Side-chain substitutions in a minibinder against a DUF6922 protein

The target was a DUF6922 domain-containing protein from Chitinophagaceae.

Target sequence: MQGPNLHKRLFWEYDFDRIDWQKESVGIIGRVIERGTEQEWKELIRYYSEQKVISTLKNDIKFLPDYSINDVCHYFKLKPEELLCYIRKQSRPGHWDL

Starting binder sequence: SAARRAALIAFRERVRPEQRREYRKVLDVLLSGAIGPEEERRYVEKKRELLDRFAATIEAIDRAIAQ

The two are predicted to dock like this:
């Protein structure tokens, strides 16, 4: 099956020619969201569907840096409270320092 | 040559697990919930730096394999 048009450099830990794009979707989506270009975000959506990308962000990705959370919420019109990674971050000890 | 190519491929496959272990250590800290915002920013930067360096290393090995 033909894979998405993503730069091999993003996936240094894989044998790129043998990636199972369906099985590895959570890791691939997270990597592209955090480190991909605007064009690679569009390619991610084309390949997986917007619904799959959003569902993965909401339910499966356990960590994103704050700037990626902001980018995701702006791009997909989501609230941070909808994201698993944000919910996990709000449960962390350090919130008392705010 | 075929021997050189095979040696470089074997080297790449030794490097990848080492890189995965190093990356995993940083990721586990970020996932642990044990650090505050300032420390998180430092580990996010460390993660970015590792990913850039690790990708560049694998890319260089792959270029050498292709020669």
């Amino acid at each position: 099956m033909q894979g998405p048009n993503l730069h091999k450099r993003l996936f240094w830990e894989y044998d790129f020619d043998r990636i199972d794009w369906q099985k590895e979707s959570v890791g691939i989506i997270g990597r592209v969201i955090e480190r991909g270009t605007e064009q690679e975000w569009k390619e991610l959506i084309r390949y997986y569907s917007e619904q799959k990308v959003i569902s993965t962000l909401k339910n499966d990705i356990k960590f994103l840096p704050d700037y990626s959370i902001n980018d995701v919420c702006h791009y997909f019109k989501l609230k941070p409270e909808e994201l698993l990674c944000y919910i996990r971050k709000q449960s962390r000890p350090g919130h008392w320092d705010l | 040559s075929a021997a050189r190519r095979a040696a470089l491929i074997a080297f790449r496959e030794r490097v990848r697990p080492e890189q995965r272990r190093e990356y995993r250590k940083v990721l586990d800290v970020l996932l642990s919930g044990a650090i505050g915002p300032e420390e998180e920013r430092r580990y996010v930067e460390k993660k970015r730096e590792l990913l850039d360096r690790f990708a560049a290393t694998i890319e260089a090995i792959d270029r050498a394999i292709a020669q």

All structures and effects on binding were predicted by computer, and none was measured.

Design 1. L31Y+F54M changed one residue in each binder helix. Leu31, in the first, had touched target Lys62 and made a backbone hydrogen bond to target Arg88, while Phe54, in the second, had rested against target Trp12. The design ranked far lower than the starting sequence, which remained the baseline. Tyr31 kept both contacts and added target Phe63, but Met54 found no lasting partner. Losing the ring beside Trp12 was the likelier cause, although the substitutions were not tested separately.

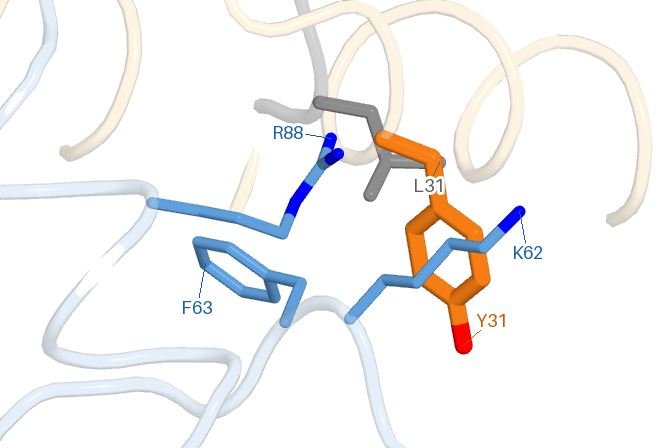
L31Y is shown with the old side chain in gray, the new one in orange, and target Lys62, Phe63 and Arg88 in blue. Throughout, dashed lines are the polar contacts of just the one model drawn; the text follows the consensus of the predictions, so the two can differ.

Design 2. Y23F+L27V trimmed two side chains in the first helix, where Tyr23 had lain against target Trp12 and Leu27 had made no consistent contact. This pair ranked higher and became the baseline. Phe23 still met Trp12, Val27 remained without a partner, and binder Leu51 gained contact with target Arg31. A ring without a hydroxyl may have suited the nonpolar surroundings of the tryptophan, but either substitution could have supplied the gain.

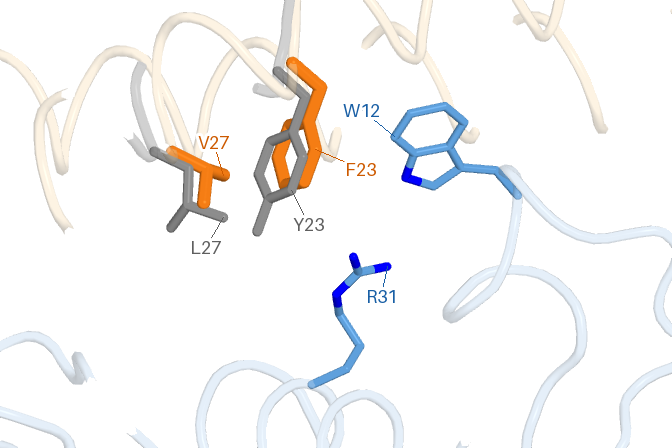
Y23F+L27V is shown with target Trp12 and Arg31.

Design 3. R16N+Q19E also altered the first helix. Arg16 had hydrogen-bonded to the backbone of target Trp12 and Tyr14, and Gln19 had leaned on Trp12. The result ranked far lower. Neither new residue held a contact, and binder Arg20, Leu51 and Ala55 each lost some packing, although Ile58 picked up target Arg9. Asparagine was probably too short to replace arginine's bonds, and glutamate may have been unwelcome beside the tryptophan ring.

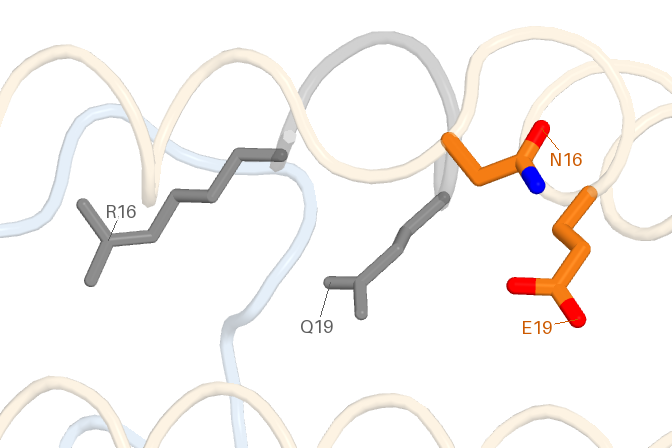
R16N+Q19E is shown with the old binder superimposed on the new pose and no target residue near enough to draw.

Design 4. R48M+D52Q removed two charges from the second helix. Arg48 had formed a hydrogen bond with target Tyr67, and Asp52 a salt bridge with target Arg35. The design ranked lower than the baseline. Met48 settled against Arg35, while Gln52 only grazed target Arg9 and Arg35. The new packing apparently did not repay the loss of the polar interactions.

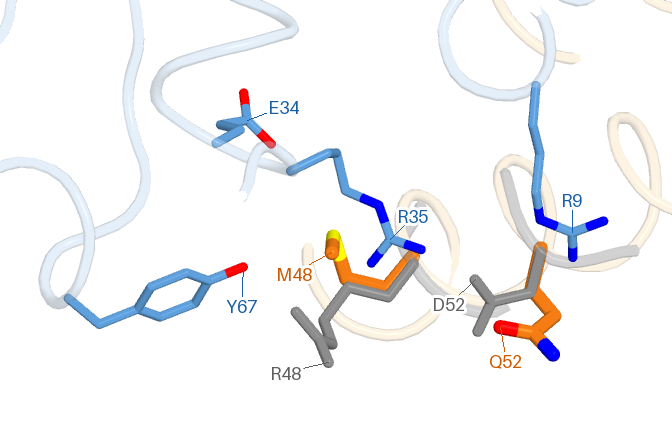
R48M+D52Q is shown among target Arg9, Glu34, Arg35 and Tyr67.

Design 5. F23E put a carboxylate in place of the first-helix ring that had touched target Trp12. It ranked far lower. The binder could not be placed reliably on the target, so no new contacts could be read. A charged group is costly to shield from water, which plausibly made it a poor neighbor for the tryptophan.

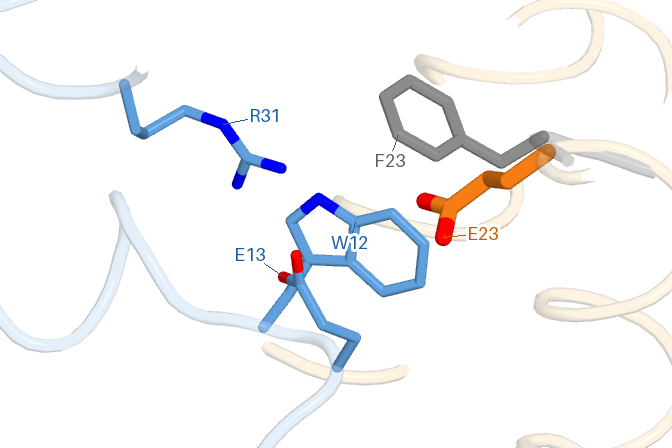
F23E is overlaid on the earlier design's pose, with target Trp12, Glu13 and Arg31.

Design 6. L30V+G36D shortened Leu30, a first-helix contact of target Phe63, and replaced Gly36, a loop residue with no regular target partner. The pair ranked far below the baseline. Val30 still reached Phe63 and binder Arg16 added packing with target Tyr14, so the contacts did not explain the drop. The binder's own fold may have suffered, since valine favors helices less than leucine and glycine permits unusual turns.

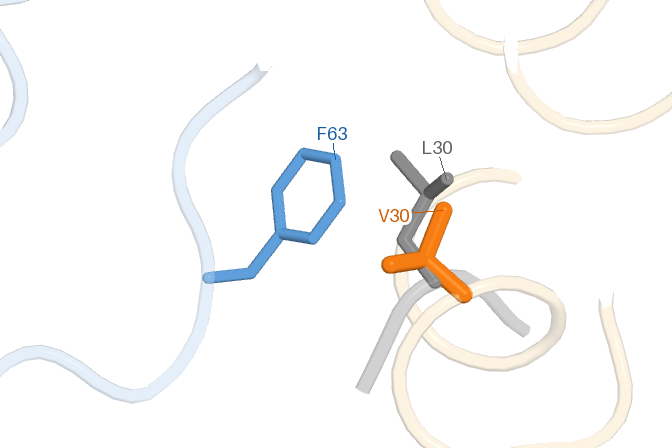
L30V is shown beside target Phe63.

Design 7. D52E lengthened the second-helix acid that had paired with target Arg35. The ranking was essentially unchanged, and the baseline was kept. Glu52 made the same salt bridge, suggesting that the flexible arginine could accommodate an acid of either length.

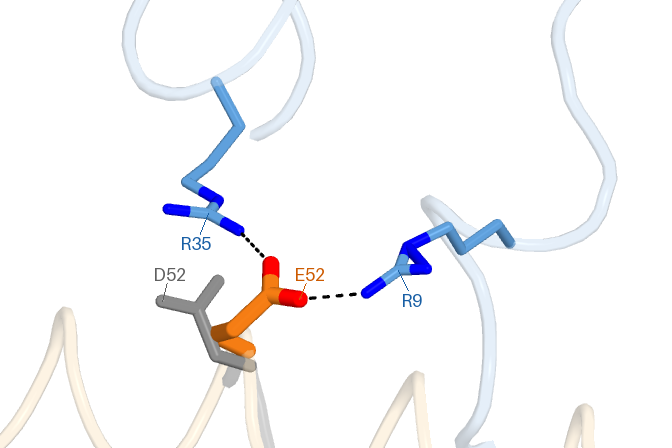
D52E is shown with target Arg9 and Arg35.

Design 8. R20M replaced a first-helix arginine that had lain along target Glu13 and hydrogen-bonded to its backbone. This design ranked about level with the baseline and was not adopted. Met20 gave up the hydrogen bond but touched both Glu13 and target Trp12, so added nonpolar contact may have offset the loss.

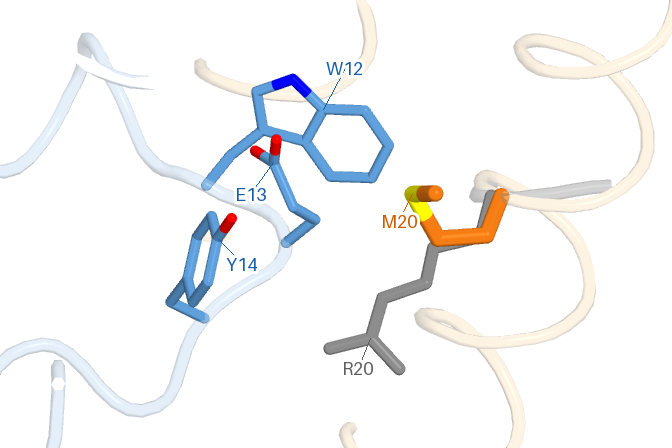
R20M is shown near target Trp12, Glu13 and Tyr14.

Design 9. D52E+I58R changed two second-helix residues: Asp52, the partner of target Arg35, and Ile58, which had sat against target Trp12. The combination ranked far lower. Arg58 touched Trp12 and hydrogen-bonded to the target backbone at Trp12 and Tyr14, but binder Arg16 and Arg20 lost their bonds to the backbone of target Trp12 and Glu13, respectively. Glu52 now scarcely reached Arg35. Because D52E alone had been neutral, I58R was the probable cause, perhaps by competing for a site that the first helix already served.

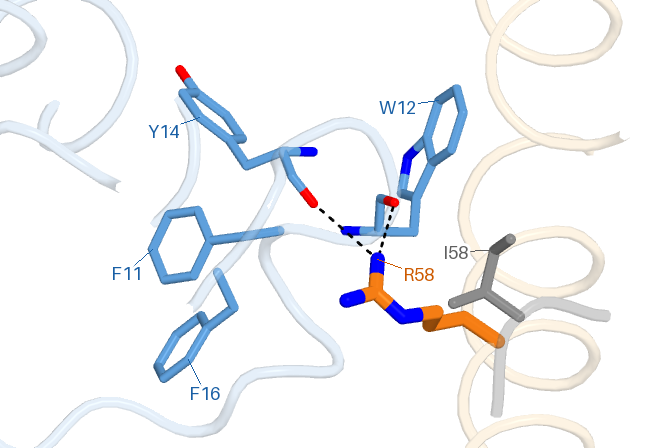
I58R is shown with target Phe11, Trp12, Tyr14 and Phe16.

Design 10. F54H placed a smaller, more polar ring in the second helix, where Phe54 had met target Trp12. The design fell far lower in rank. His54 only brushed Trp12, and binder Gln19, Phe23 and Leu51 lost their contact with it too. Phe54 therefore seemed to support the whole cluster around the tryptophan, beyond supplying a contact of its own.

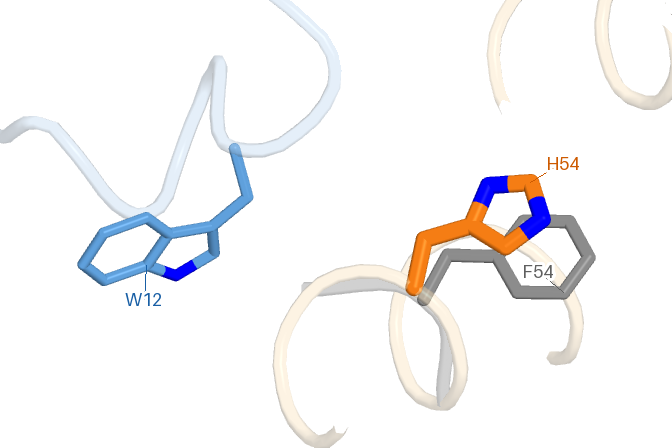
F54H is shown next to target Trp12.

Design 11. F23W+F54Y enlarged the two binder phenylalanines that had flanked target Trp12, one from each helix. It ranked lower. Both new rings still touched Trp12, leaving no obvious explanation in the contacts. Extra bulk or the added polar groups may have fitted the space less well.

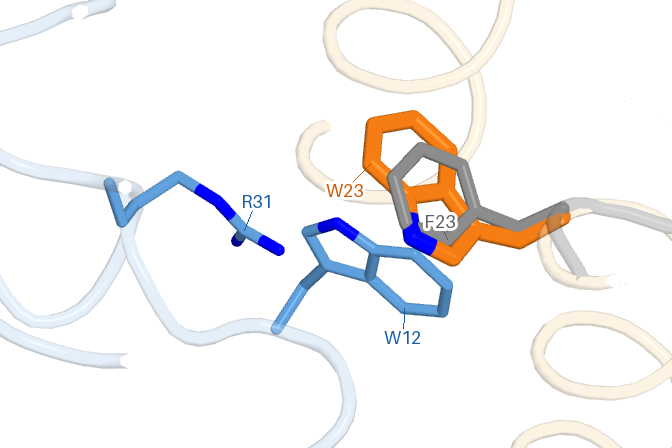
F23W is shown with target Trp12 and Arg31.

Design 12. E59K reversed the charge of a second-helix residue that had made only glancing contact with target Arg9. The variant ranked far lower. Lys59 had no persistent partner, and binder Ala55 lost touch with target Trp12. Repulsion from target Lys8 and Arg9 was a plausible reason, since charges act over a distance even where direct contact is slight.

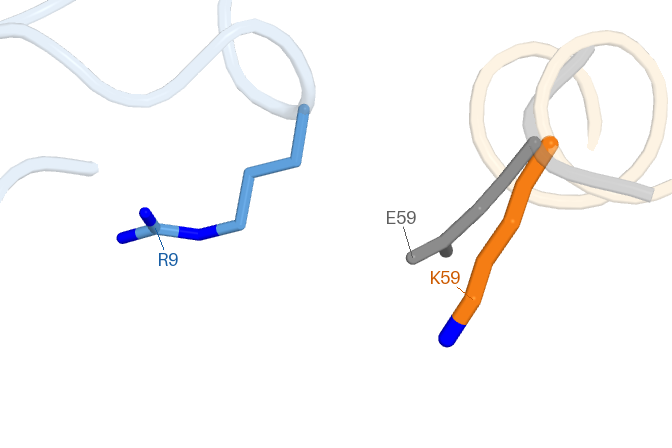
E59K is shown with target Arg9.

Design 13. L51Q introduced an amide into the second helix, where Leu51 had contacted target Trp12, Arg31 and Arg35. The design ranked higher and became the baseline, which now carried Y23F+L27V+L51Q. Gln51 no longer touched Trp12, but stayed against both arginines and hydrogen-bonded to Arg31. Elsewhere, binder Arg16 lost its packing with target Glu13. A side chain able to accept a hydrogen bond probably suited these arginines better than a hydrocarbon did.

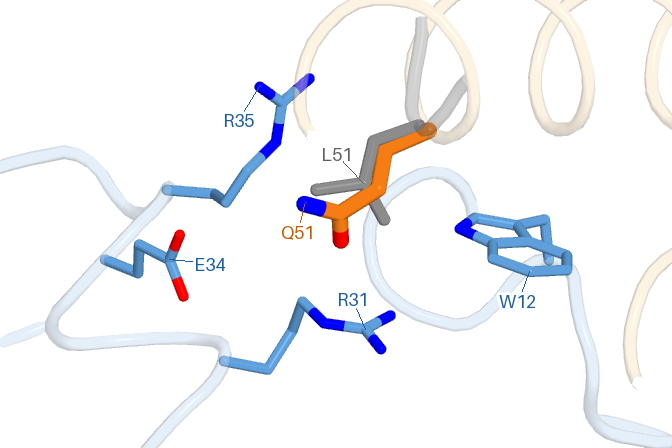
L51Q is shown among target Trp12, Arg31, Glu34 and Arg35.

Design 14. Q51D put an acid at the same position, where glutamine had bonded to target Arg31 and touched target Arg35. The ranking hardly moved, so Gln51 stayed. Asp51 formed salt bridges with both arginines and a hydrogen bond with target Trp12, while binder Glu59 lost packing against target Arg9. The cost of stripping water from a carboxylate may have canceled the benefit of the new bonds.

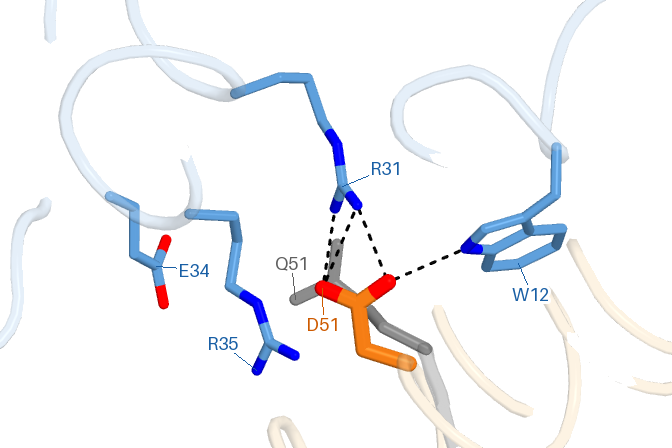
Q51D is shown with target Trp12, Arg31, Glu34 and Arg35.

Design 15. D62N neutralized an aspartate near the end of the second helix that had formed a salt bridge with target Lys8. It ranked about the same and was not carried forward. Asn62 made no stable contact, which suggested that this peripheral bridge, probably exposed to water, had contributed little.

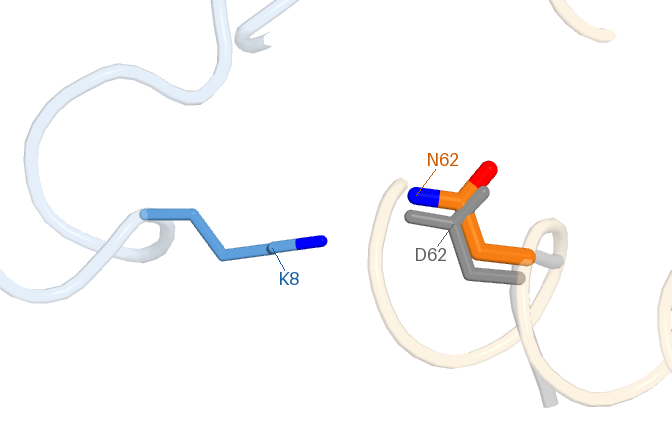
D62N is shown with target Lys8.

Design 16. K47N+F54I altered the second helix at Lys47, which had formed a salt bridge with target Glu34, and Phe54, which had adjoined target Trp12. Together they ranked far lower. Asn47 hydrogen-bonded to Glu34 and Ile54 still touched Trp12, but binder Gln19 lost Trp12 and binder Leu31 lost its backbone bond to target Arg88. The missing charge pair, the missing ring or both could have been responsible.

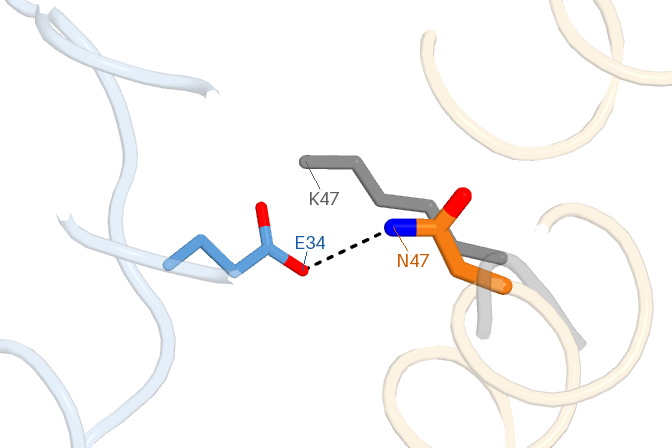
K47N is shown beside target Glu34.

Design 17. L30Y+R48H brought a ring into each helix. Leu30 had rested on target Phe63, while Arg48 had bonded to target Tyr67 and lain near the like charge of target Arg35. The design ranked lower. Tyr30 kept Phe63 and gained a backbone hydrogen bond to target Arg92, and His48 bonded to target Glu34 while touching Arg35 and Tyr67. Other contacts appeared nearby, but binder Leu31 lost target Lys62 and Arg88, and binder Glu40 lost its salt bridge to Arg92. This end of the interface seemed to have rearranged at a net cost.

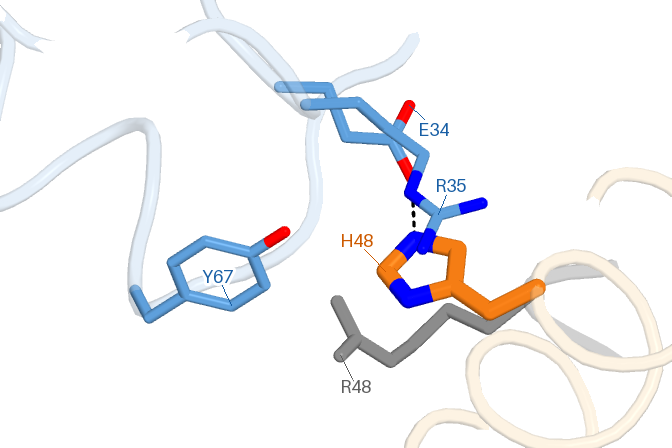
R48H is shown with target Glu34, Arg35 and Tyr67.

Design 18. F23L+E59N replaced Phe23, the first-helix neighbor of target Trp12, and second-helix Glu59, which in this baseline had lain against target Arg9 in a salt bridge. A far lower ranking followed. Leu23 made only marginal contact with Trp12, and Asn59 held no partner. Binder Gln19 also lost Trp12, and Gln51 moved its hydrogen bond from target Arg31 to Arg35. Both substitutions removed interactions, so each may have contributed.

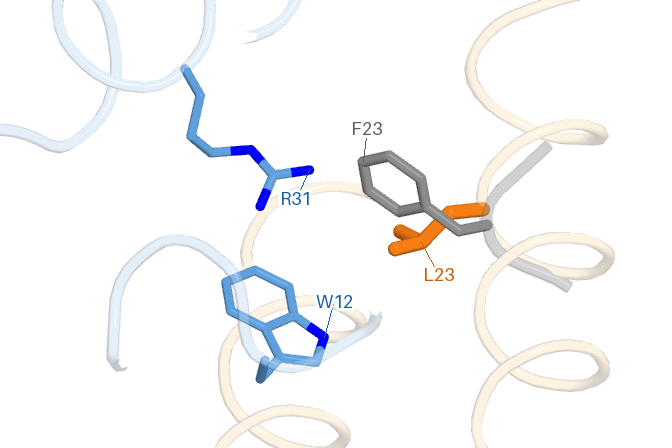
F23L is shown near target Trp12 and Arg31.

Design 19. E38D+R48K made two charge-preserving changes in the second helix. Glu38 had lacked a regular target contact, and Arg48 had bonded to target Tyr67 close to target Arg35. The design ranked roughly even with the baseline, which was retained. Asp38 likewise had no partner, Lys48 only skimmed Arg35 and Tyr67, and binder Glu59 lost packing with target Arg9. The hydrogen bond to Tyr67 thus appeared dispensable.

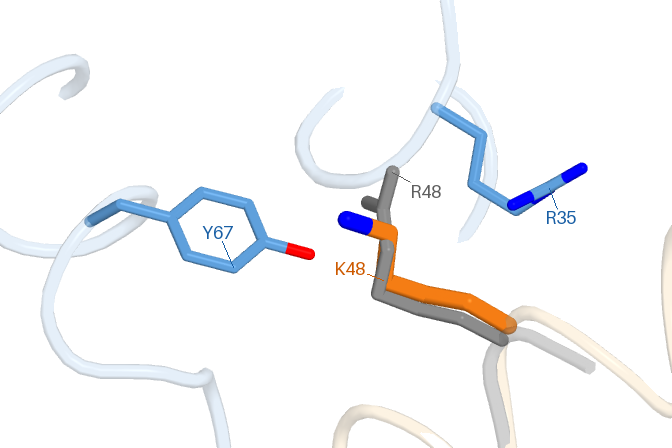
R48K is shown with target Arg35 and Tyr67.

The best design overall was design 13, carrying Y23F+L27V+L51Q. It ranked far higher than the starting binder, and its interface was predicted with confidence.

Final binder sequence: SAARRAALIAFRERVRPEQRREFRKVVDVLLSGAIGPEEERRYVEKKRELQDRFAATIEAIDRAIAQ

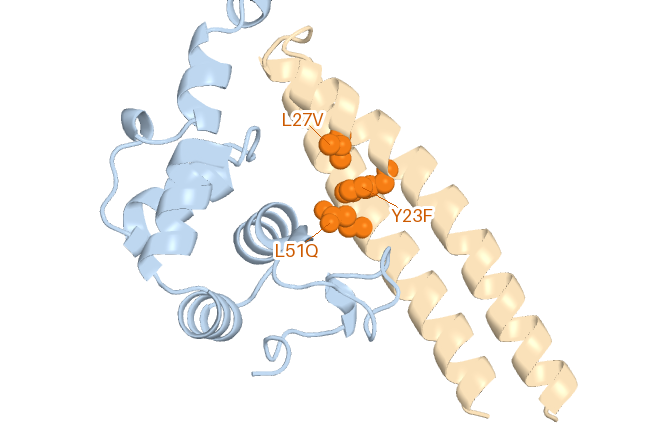
The whole final complex is shown with the target in pale blue, the binder in pale orange, and the side chains introduced by Y23F+L27V+L51Q as orange spheres.

Above all, the predictions favored a close, largely nonpolar enclosure for target Trp12, built from binder Phe23, Phe54, Ala55 and Ile58 together with Gln19. Phenylalanine was the preferred residue at both 23 and 54. Every design that replaced either one ranked lower, although only F23E and F54H were tested alone. Beside this cluster, the higher-ranking designs kept binder Arg16 bonded to the target backbone, whereas position 20 accepted methionine as well as arginine.

Along the target's basic patch, the predictions favored polar or acidic binder residues: glutamine or aspartate at 51 facing Arg31 and Arg35, either acid at 52 facing Arg35, and glutamate at 59 facing Arg9. The best design also kept Lys47 paired with target Glu34, and Leu30 and Leu31 against target Phe63 and Lys62, though these were varied only in pairs of substitutions. Binder Glu40 and Val44 also met Phe63 but were never varied. Binder positions 38, 48 and 62 tolerated conservative changes.

The changes to avoid, by these predictions, were a charge at binder position 23 or 58, a small polar ring at 54, and a positive charge at 59. Extra contacts alone did not raise a design's rank, particularly when they displaced existing ones.